Substitutions in a Minibinder Against a Paracoccaceae Porin

The starting design is a 78-residue minibinder whose three helices lie across the β-strands of its target, a porin family protein from Paracoccaceae. All structures and effects described here come from computational prediction, and none has been confirmed by experiment.

Target sequence, possibly one domain of the protein: MKHIKSAALAIALLMPATVMAQDWGGFYGGLQIGRGDFGLDGTATTTDNTYGVFGGYNQDFGSYVLGLELEAEGSNITTSGGTDLDSQYGAKARAGYKVGNGLIFATLGYAVIDTSNLGTGRGATYGIGYDHTITDRMFFGIEYQRHDIGNLSGAIPDAELDQVSVRAGFRF

Starting binder sequence: GLKELAARLIAAALNNPDDKVAIYKLIIEIAKEMKRQNDEDAAKKGGPSEVSKLIRETLELAIEITEKELKEAEAAQQ

Predicted structure:
Amino acid sequence: MKHIKSAALAIALLMPATVMAQDWGGFYGGLQIGRGDFGLDGTATTTDNTYGVFGGYNQDFGSYVLGLELEAEGSNITTSGGTDLDSQYGAKARAGYKVGNGLIFATLGYAVIDTSNLGTGRGATYGIGYDHTITDRMFFGIEYQRHDIGNLSGAIPDAELDQVSVRAGFRF
Amino acid sequence: GLKELAARLIAAALNNPDDKVAIYKLIIEIAKEMKRQNDEDAAKKGGPSEVSKLIRETLELAIEITEKELKEAEAAQQ
């Protein structure tokens, strides 16, 4: 928590007035929907819908951006053993390069998942994606993410979640 | 599947970011496949839930907007 506050302050101090001319800088937020493929170690995976919200901040450095993103999602996923993937939360660092009217980006961060009957799991999340400008304030994107939920929690067996999401967002 | 389409989109953006037509077509393909999977799951469950309806409507809107952008990009190449 202390390091997050320090990083946010440092990022804010690096925002020059001319950043307003760049398409990707500043606060942003939106909705995402997707297909997630969830499995516990040693069991078959199950695919169903995921849905949620995201919000974050990008610092635009001209040809590239660096940022932070938080996300909260639910899902319709129920494993063959009857376990629901109820919710997931993530905090991710984001780095992206501008390509045409879009942004190719990679993410790396921390995820927490809640299950209906196996408790809470924690682990790493990482992904790659592409956001495309629709208007000067709106964008659509697609992201592939992998969540490796492991022994960090100690609460559930190792688990994995792969998802491809469509995202729609608004820049402030 | 969806993973392969997402990989193709990212490769297209890296290799030829100015080819808006190719990029928009891939975005549309991904959204259509997600819609197909959502509709298929709803049929198996005896009909769409409220969440499934929202997802369907959101994907339909994304396709509509992106098809408009595709049409404009195709016209600009002429």

Helix 1 of the binder sets L9, I10, A13 and L14 against a largely nonpolar patch formed by target I104, I128, G129, Y130 and I142, while its K3 forms a salt bridge with target D162. Helix 2 runs from target Y130 and H132, past I142 and V166, to a polar cluster around R35, D48 and N49. Helix 3 rests on target Y51, I33 and F140. Each candidate carries one substitution and is compared with the incumbent, the best design up to that point.

1. Changing I to Y at position 10, in helix 1, is predicted to be harmful. The isoleucine lies against target I128 and G129, whereas the candidate cannot be placed on the target with confidence. Glycine leaves the strand surface exposed for a neighbouring helix to approach closely, and a bulky tyrosine may obstruct that approach.

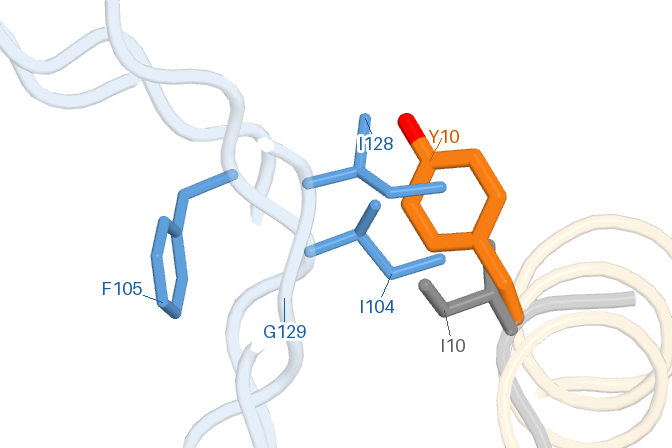
I to Y at position 10 near target I104, I128 and G129, with the old side chain in gray, the new one in orange and target residues in blue. Here and below, any dashes link polar atoms that lie close in one sampled model; the text goes by what most predictions agree on, which may be fewer bonds.

2. The substitution of I to L at position 30, in helix 2, is also predicted to be harmful. The original side chain touches target I142, and with leucine the modelled binding arrangement becomes uncertain. The two residues are equal in size and similarly hydrophobic, so the position of the branch may matter, although no reliable new contacts are available to test that idea.

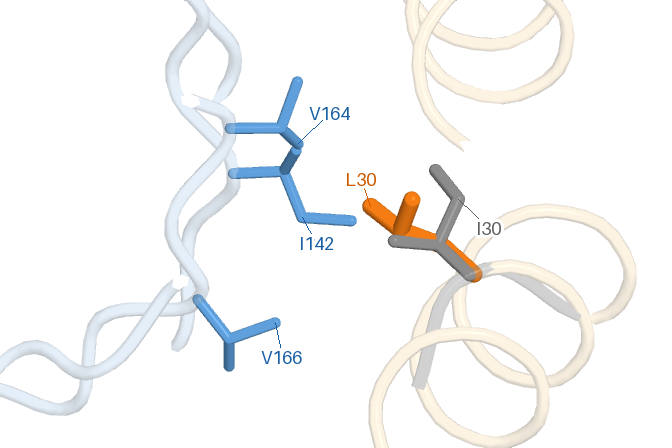
I to L at position 30, overlaid on the earlier design's pose, with target I142, V164 and V166.

3. In helix 3, I to F at position 65 is predicted to be very helpful. Isoleucine has no consistent contact with the target, while the longer phenylalanine just grazes target I134 and F140. An aromatic ring suits these nonpolar neighbours, but such light contact does not fully explain so large a gain. This candidate becomes the incumbent.

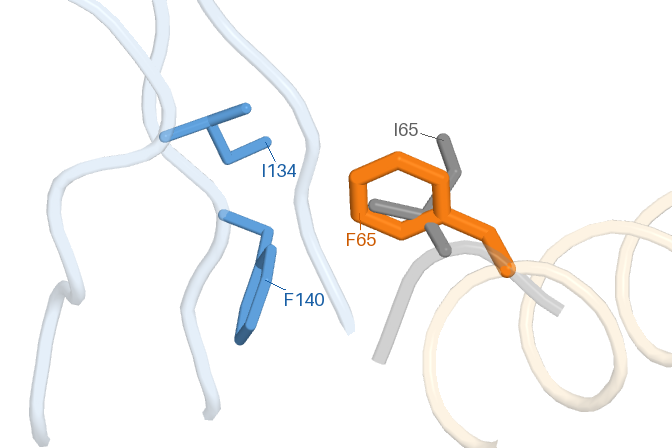
I to F at position 65, with target I134 and F140.

4. One helical turn away, A to Y at position 62 is predicted to be helpful. Alanine makes no lasting target contact in the incumbent. Tyrosine lays its ring against target F140 and V166 and hydrogen-bonds to the backbone of G141 and R167, apparently satisfying its polar tip while covering nonpolar surface. Binder F65 now settles against target F140 and binder I23 against Y130, while binder I27 leaves F140 and L59 leaves I33. The new incumbent carries both Y62 and F65.

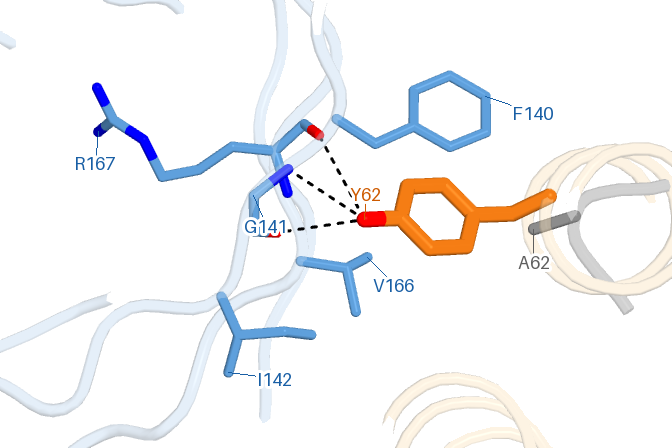
A to Y at position 62, with target F140, G141, I142, V166 and R167.

5. Going from Y to M at position 62 is predicted to be very harmful. Methionine still reaches target F140 and V166, and binder L59 returns to target I33, but the hydrogen bonds to the target backbone disappear. Nonpolar contact alone seems a poor replacement for a rigid ring bearing a hydroxyl group. Y62 stays.

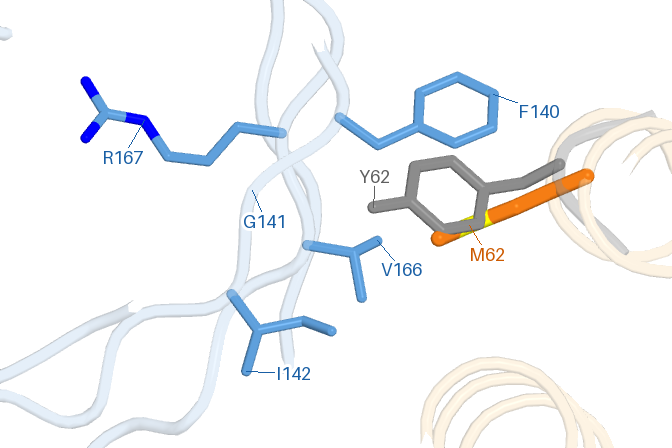
Y to M at position 62, with target F140, G141, I142, V166 and R167.

6. In the loop after helix 1, P to M at position 17 is predicted to be strongly harmful. Both residues touch target V99, and binder L59 gains contact with target I33, so the contacts do not account for the loss. Proline restricts the backbone and may hold this loop in a useful shape.

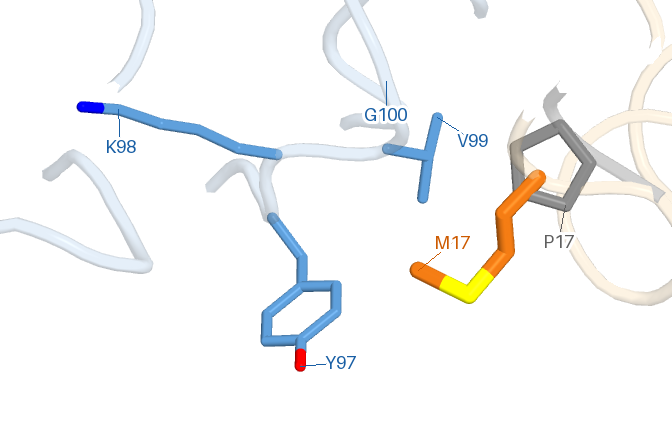
P to M at position 17, with target Y97, K98, V99 and G100.

7. A candidate with Q to K at position 37, in helix 2, comes out about level, so the substitution is predicted to be harmless. Glutamine both touches and hydrogen-bonds to target R35, and lysine keeps only the touch. Elsewhere, binder I23 reaches target H132 and Y62 reaches A168. Either the hydrogen bond contributes little or these additions offset its loss. With no clear gain, the incumbent keeps Q37.

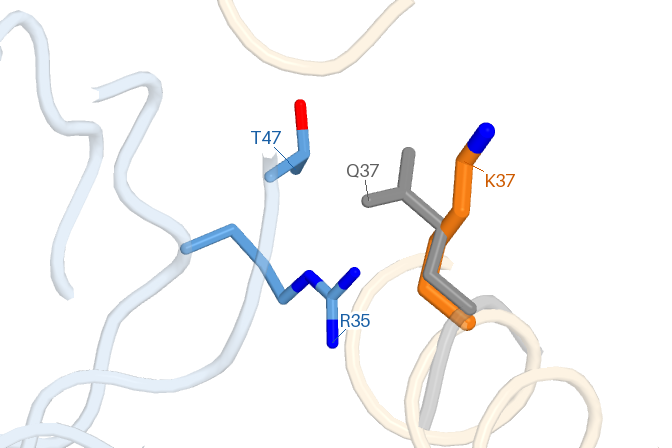
Q to K at position 37, with target R35 and T47.

8. Earlier in helix 2, I to M at position 23 is predicted to be neutral. The flexible methionine retains isoleucine's contact with target Y130 and extends to H132. Binder Y62 also gains contact with target R167 and A168, and binder E69 with I134. A broader set of contacts does not necessarily improve a design, and I23 remains.

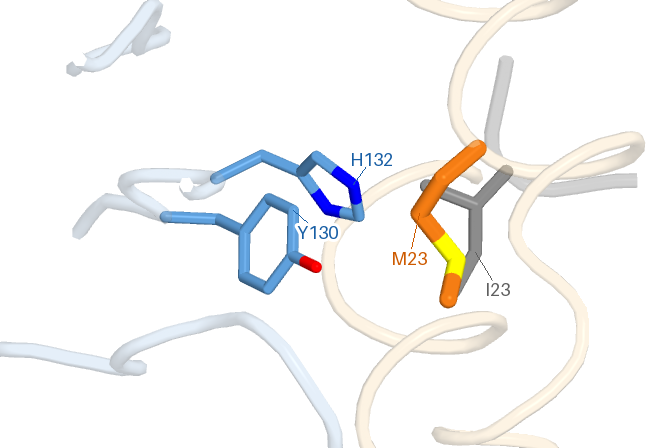
I to M at position 23, with target Y130 and H132.

9. The prediction for I to S at position 27, also in helix 2, is harmful. Isoleucine rests on target H132, but with serine the binder adopts a different pose, in which this residue only brushes target L31 and M138. A small polar side chain probably lacks the nonpolar bulk that supports the original arrangement. The incumbent is unchanged.

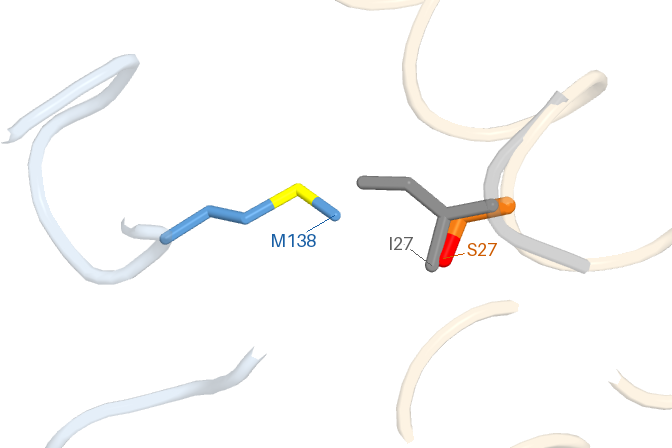
I to S at position 27, with the earlier binder overlaid on the new pose and target M138 drawn.

10. Back in the loop, P to R at position 17 is predicted to be very harmful. Arginine preserves the contact with target V99, so again the contacts offer no explanation. That a charged and a nonpolar replacement fare similarly suggests that proline's backbone constraint is what matters.

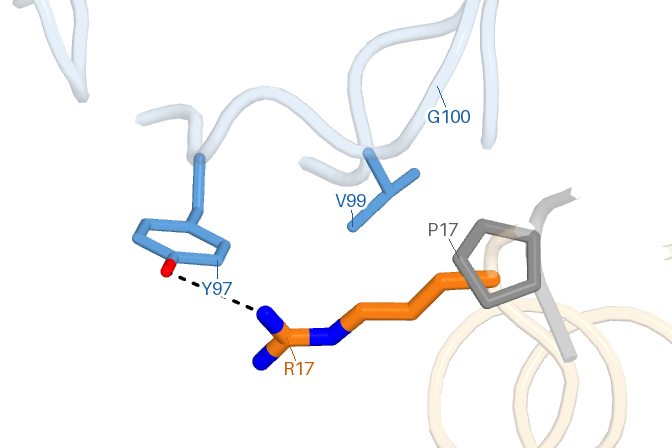
P to R at position 17, with target Y97, V99 and G100.

11. Within helix 3, L to P at position 59 is predicted to be severely harmful. Leucine only skims target V166, whereas proline lies against target I33 and binder Y62 adds contact with R167. The cost probably arises inside the binder: proline lacks the amide hydrogen needed for helical hydrogen bonding and may distort the helix that carries Y62 and F65.

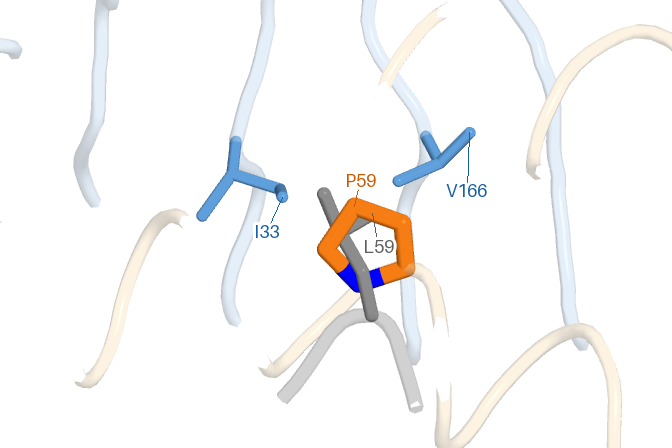
L to P at position 59, with target I33 and V166.

12. Substituting I to F at position 27 is predicted to be harmless, with no clear benefit. The ring keeps the contact with target H132 and spreads onto Y130, F140 and G141. Binder A6 gains target I142 and binder I23 gains H132, but binder L9, A13 and I55 lose target Y130, I104 and I33, respectively. The extra bulk appears to trade contact in one place for contact in another, and I27 is retained.

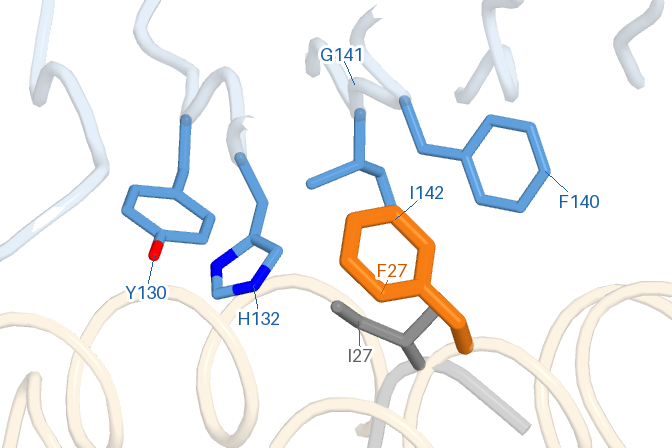
I to F at position 27, with target Y130, H132, F140, G141 and I142.

13. Toward the end of helix 2, D to L at position 41 is predicted to be highly harmful. Aspartate forms a salt bridge with target R35, despite lying near the like-charged D48. The leucine candidate has no dependable modelled placement. Removing the charge pair and putting a hydrophobic group among charged residues likely costs more than any relief of repulsion returns.

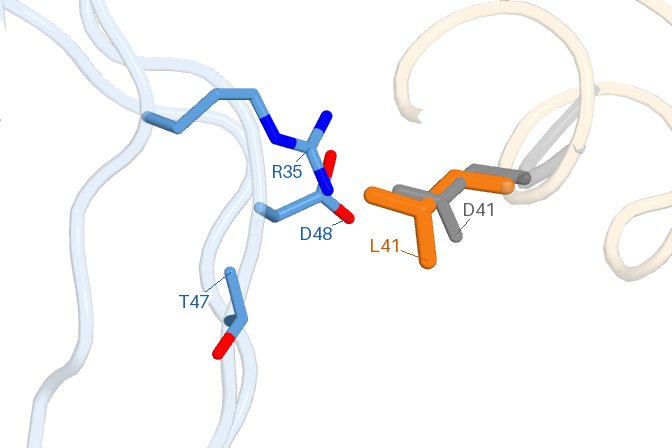
D to L at position 41, overlaid on the earlier design's pose, with target R35, T47 and D48.

14. Enlarging the ring by Y to W at position 62 is predicted to be very harmful. The binder shifts to another pose, and the tyrosine's contacts give way to tryptophan contacts with target G29, G30, L31, M138, A168, G169 and F170. The larger ring, which has no hydroxyl, seems unable to reproduce the fit beside target F140 and V166.

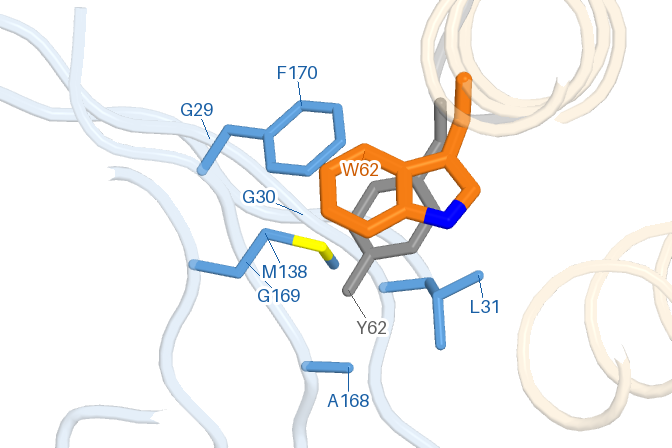
Y to W at position 62, with the earlier binder overlaid on the new pose and target G29, G30, L31, M138, A168, G169 and F170 drawn.

15. Shrinking the same side chain, Y to V at position 62, is likewise predicted to be very harmful. Valine scarcely reaches target V166 and loses both F140 and the backbone hydrogen bonds. Binder I27 and L59 regain target F140 and I33, while binder M34 loses target G34. Together with alanine, methionine and tryptophan, this suggests that the site favors tyrosine's particular combination of reach, shape and hydroxyl group.

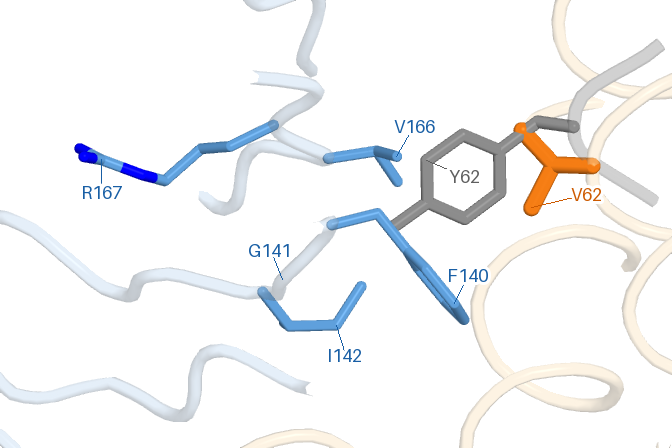
Y to V at position 62, with target F140, G141, I142, V166 and R167.

16. A charge reversal in helix 2, K to E at position 45, is predicted to be harmful. Lysine forms a salt bridge with target D48, and glutamate puts a negative charge beside it instead. Exchanging attraction for repulsion is the likely cause, and K45 is kept.

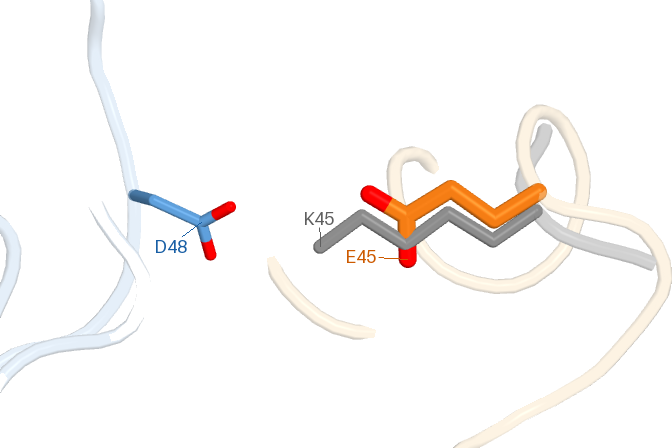
K to E at position 45, with target D48.

17. For N to E at position 38, in helix 2, the predicted effect is neutral. Glutamate preserves asparagine's hydrogen bond to target N49, sits against that residue and adds a salt bridge with R35, while binder I55 gains contact with target Y51. However, the new charge is also close to target D48, so attraction and repulsion may cancel. The incumbent stands.

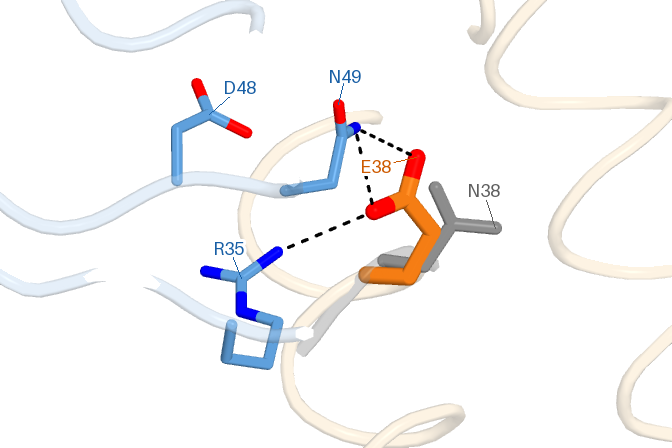
N to E at position 38, with target R35, D48 and N49.

The best design overall is candidate 4, which combines I to F at position 65 with A to Y at position 62. It is predicted to be far better than the starting design, and its interface is modelled with confidence.

Final binder sequence: GLKELAARLIAAALNNPDDKVAIYKLIIEIAKEMKRQNDEDAAKKGGPSEVSKLIRETLELYIEFTEKELKEAEAAQQ

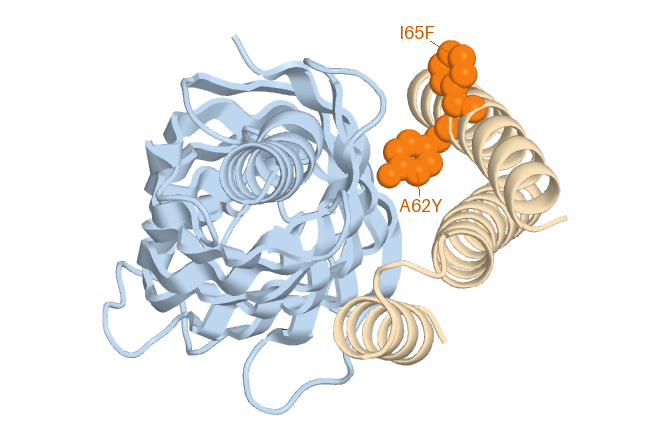
The final complex, with the target in pale blue, the binder in pale orange and the side chains that differ from the start as orange spheres.

Against this target, the predictions favor aromatic residues on helix 3 near target F140: phenylalanine at binder position 65, and tyrosine at 62, where it can touch target V166 and hydrogen-bond to the backbone of G141 and R167. They favor keeping isoleucine at binder positions 10 and 30, against target I128 and I142, and a sizeable nonpolar residue at 27, against H132. Binder L2, L9, A13, L14, M34, V51 and I55 supply further nonpolar contact, though their preferences are untested.

At the polar end, the predictions favor complementary charges, with binder D41 facing target R35 and binder K45 facing D48. Positions 23, 37 and 38 tolerate the alternatives tried without clear gain. Proline is favored in the loop at position 17 but is best avoided in the helix at 59. Other choices the predictions discourage are tyrosine at 10, serine at 27, leucine at 30 or 41, a negative charge at 45, and any tested replacement of the tyrosine at 62.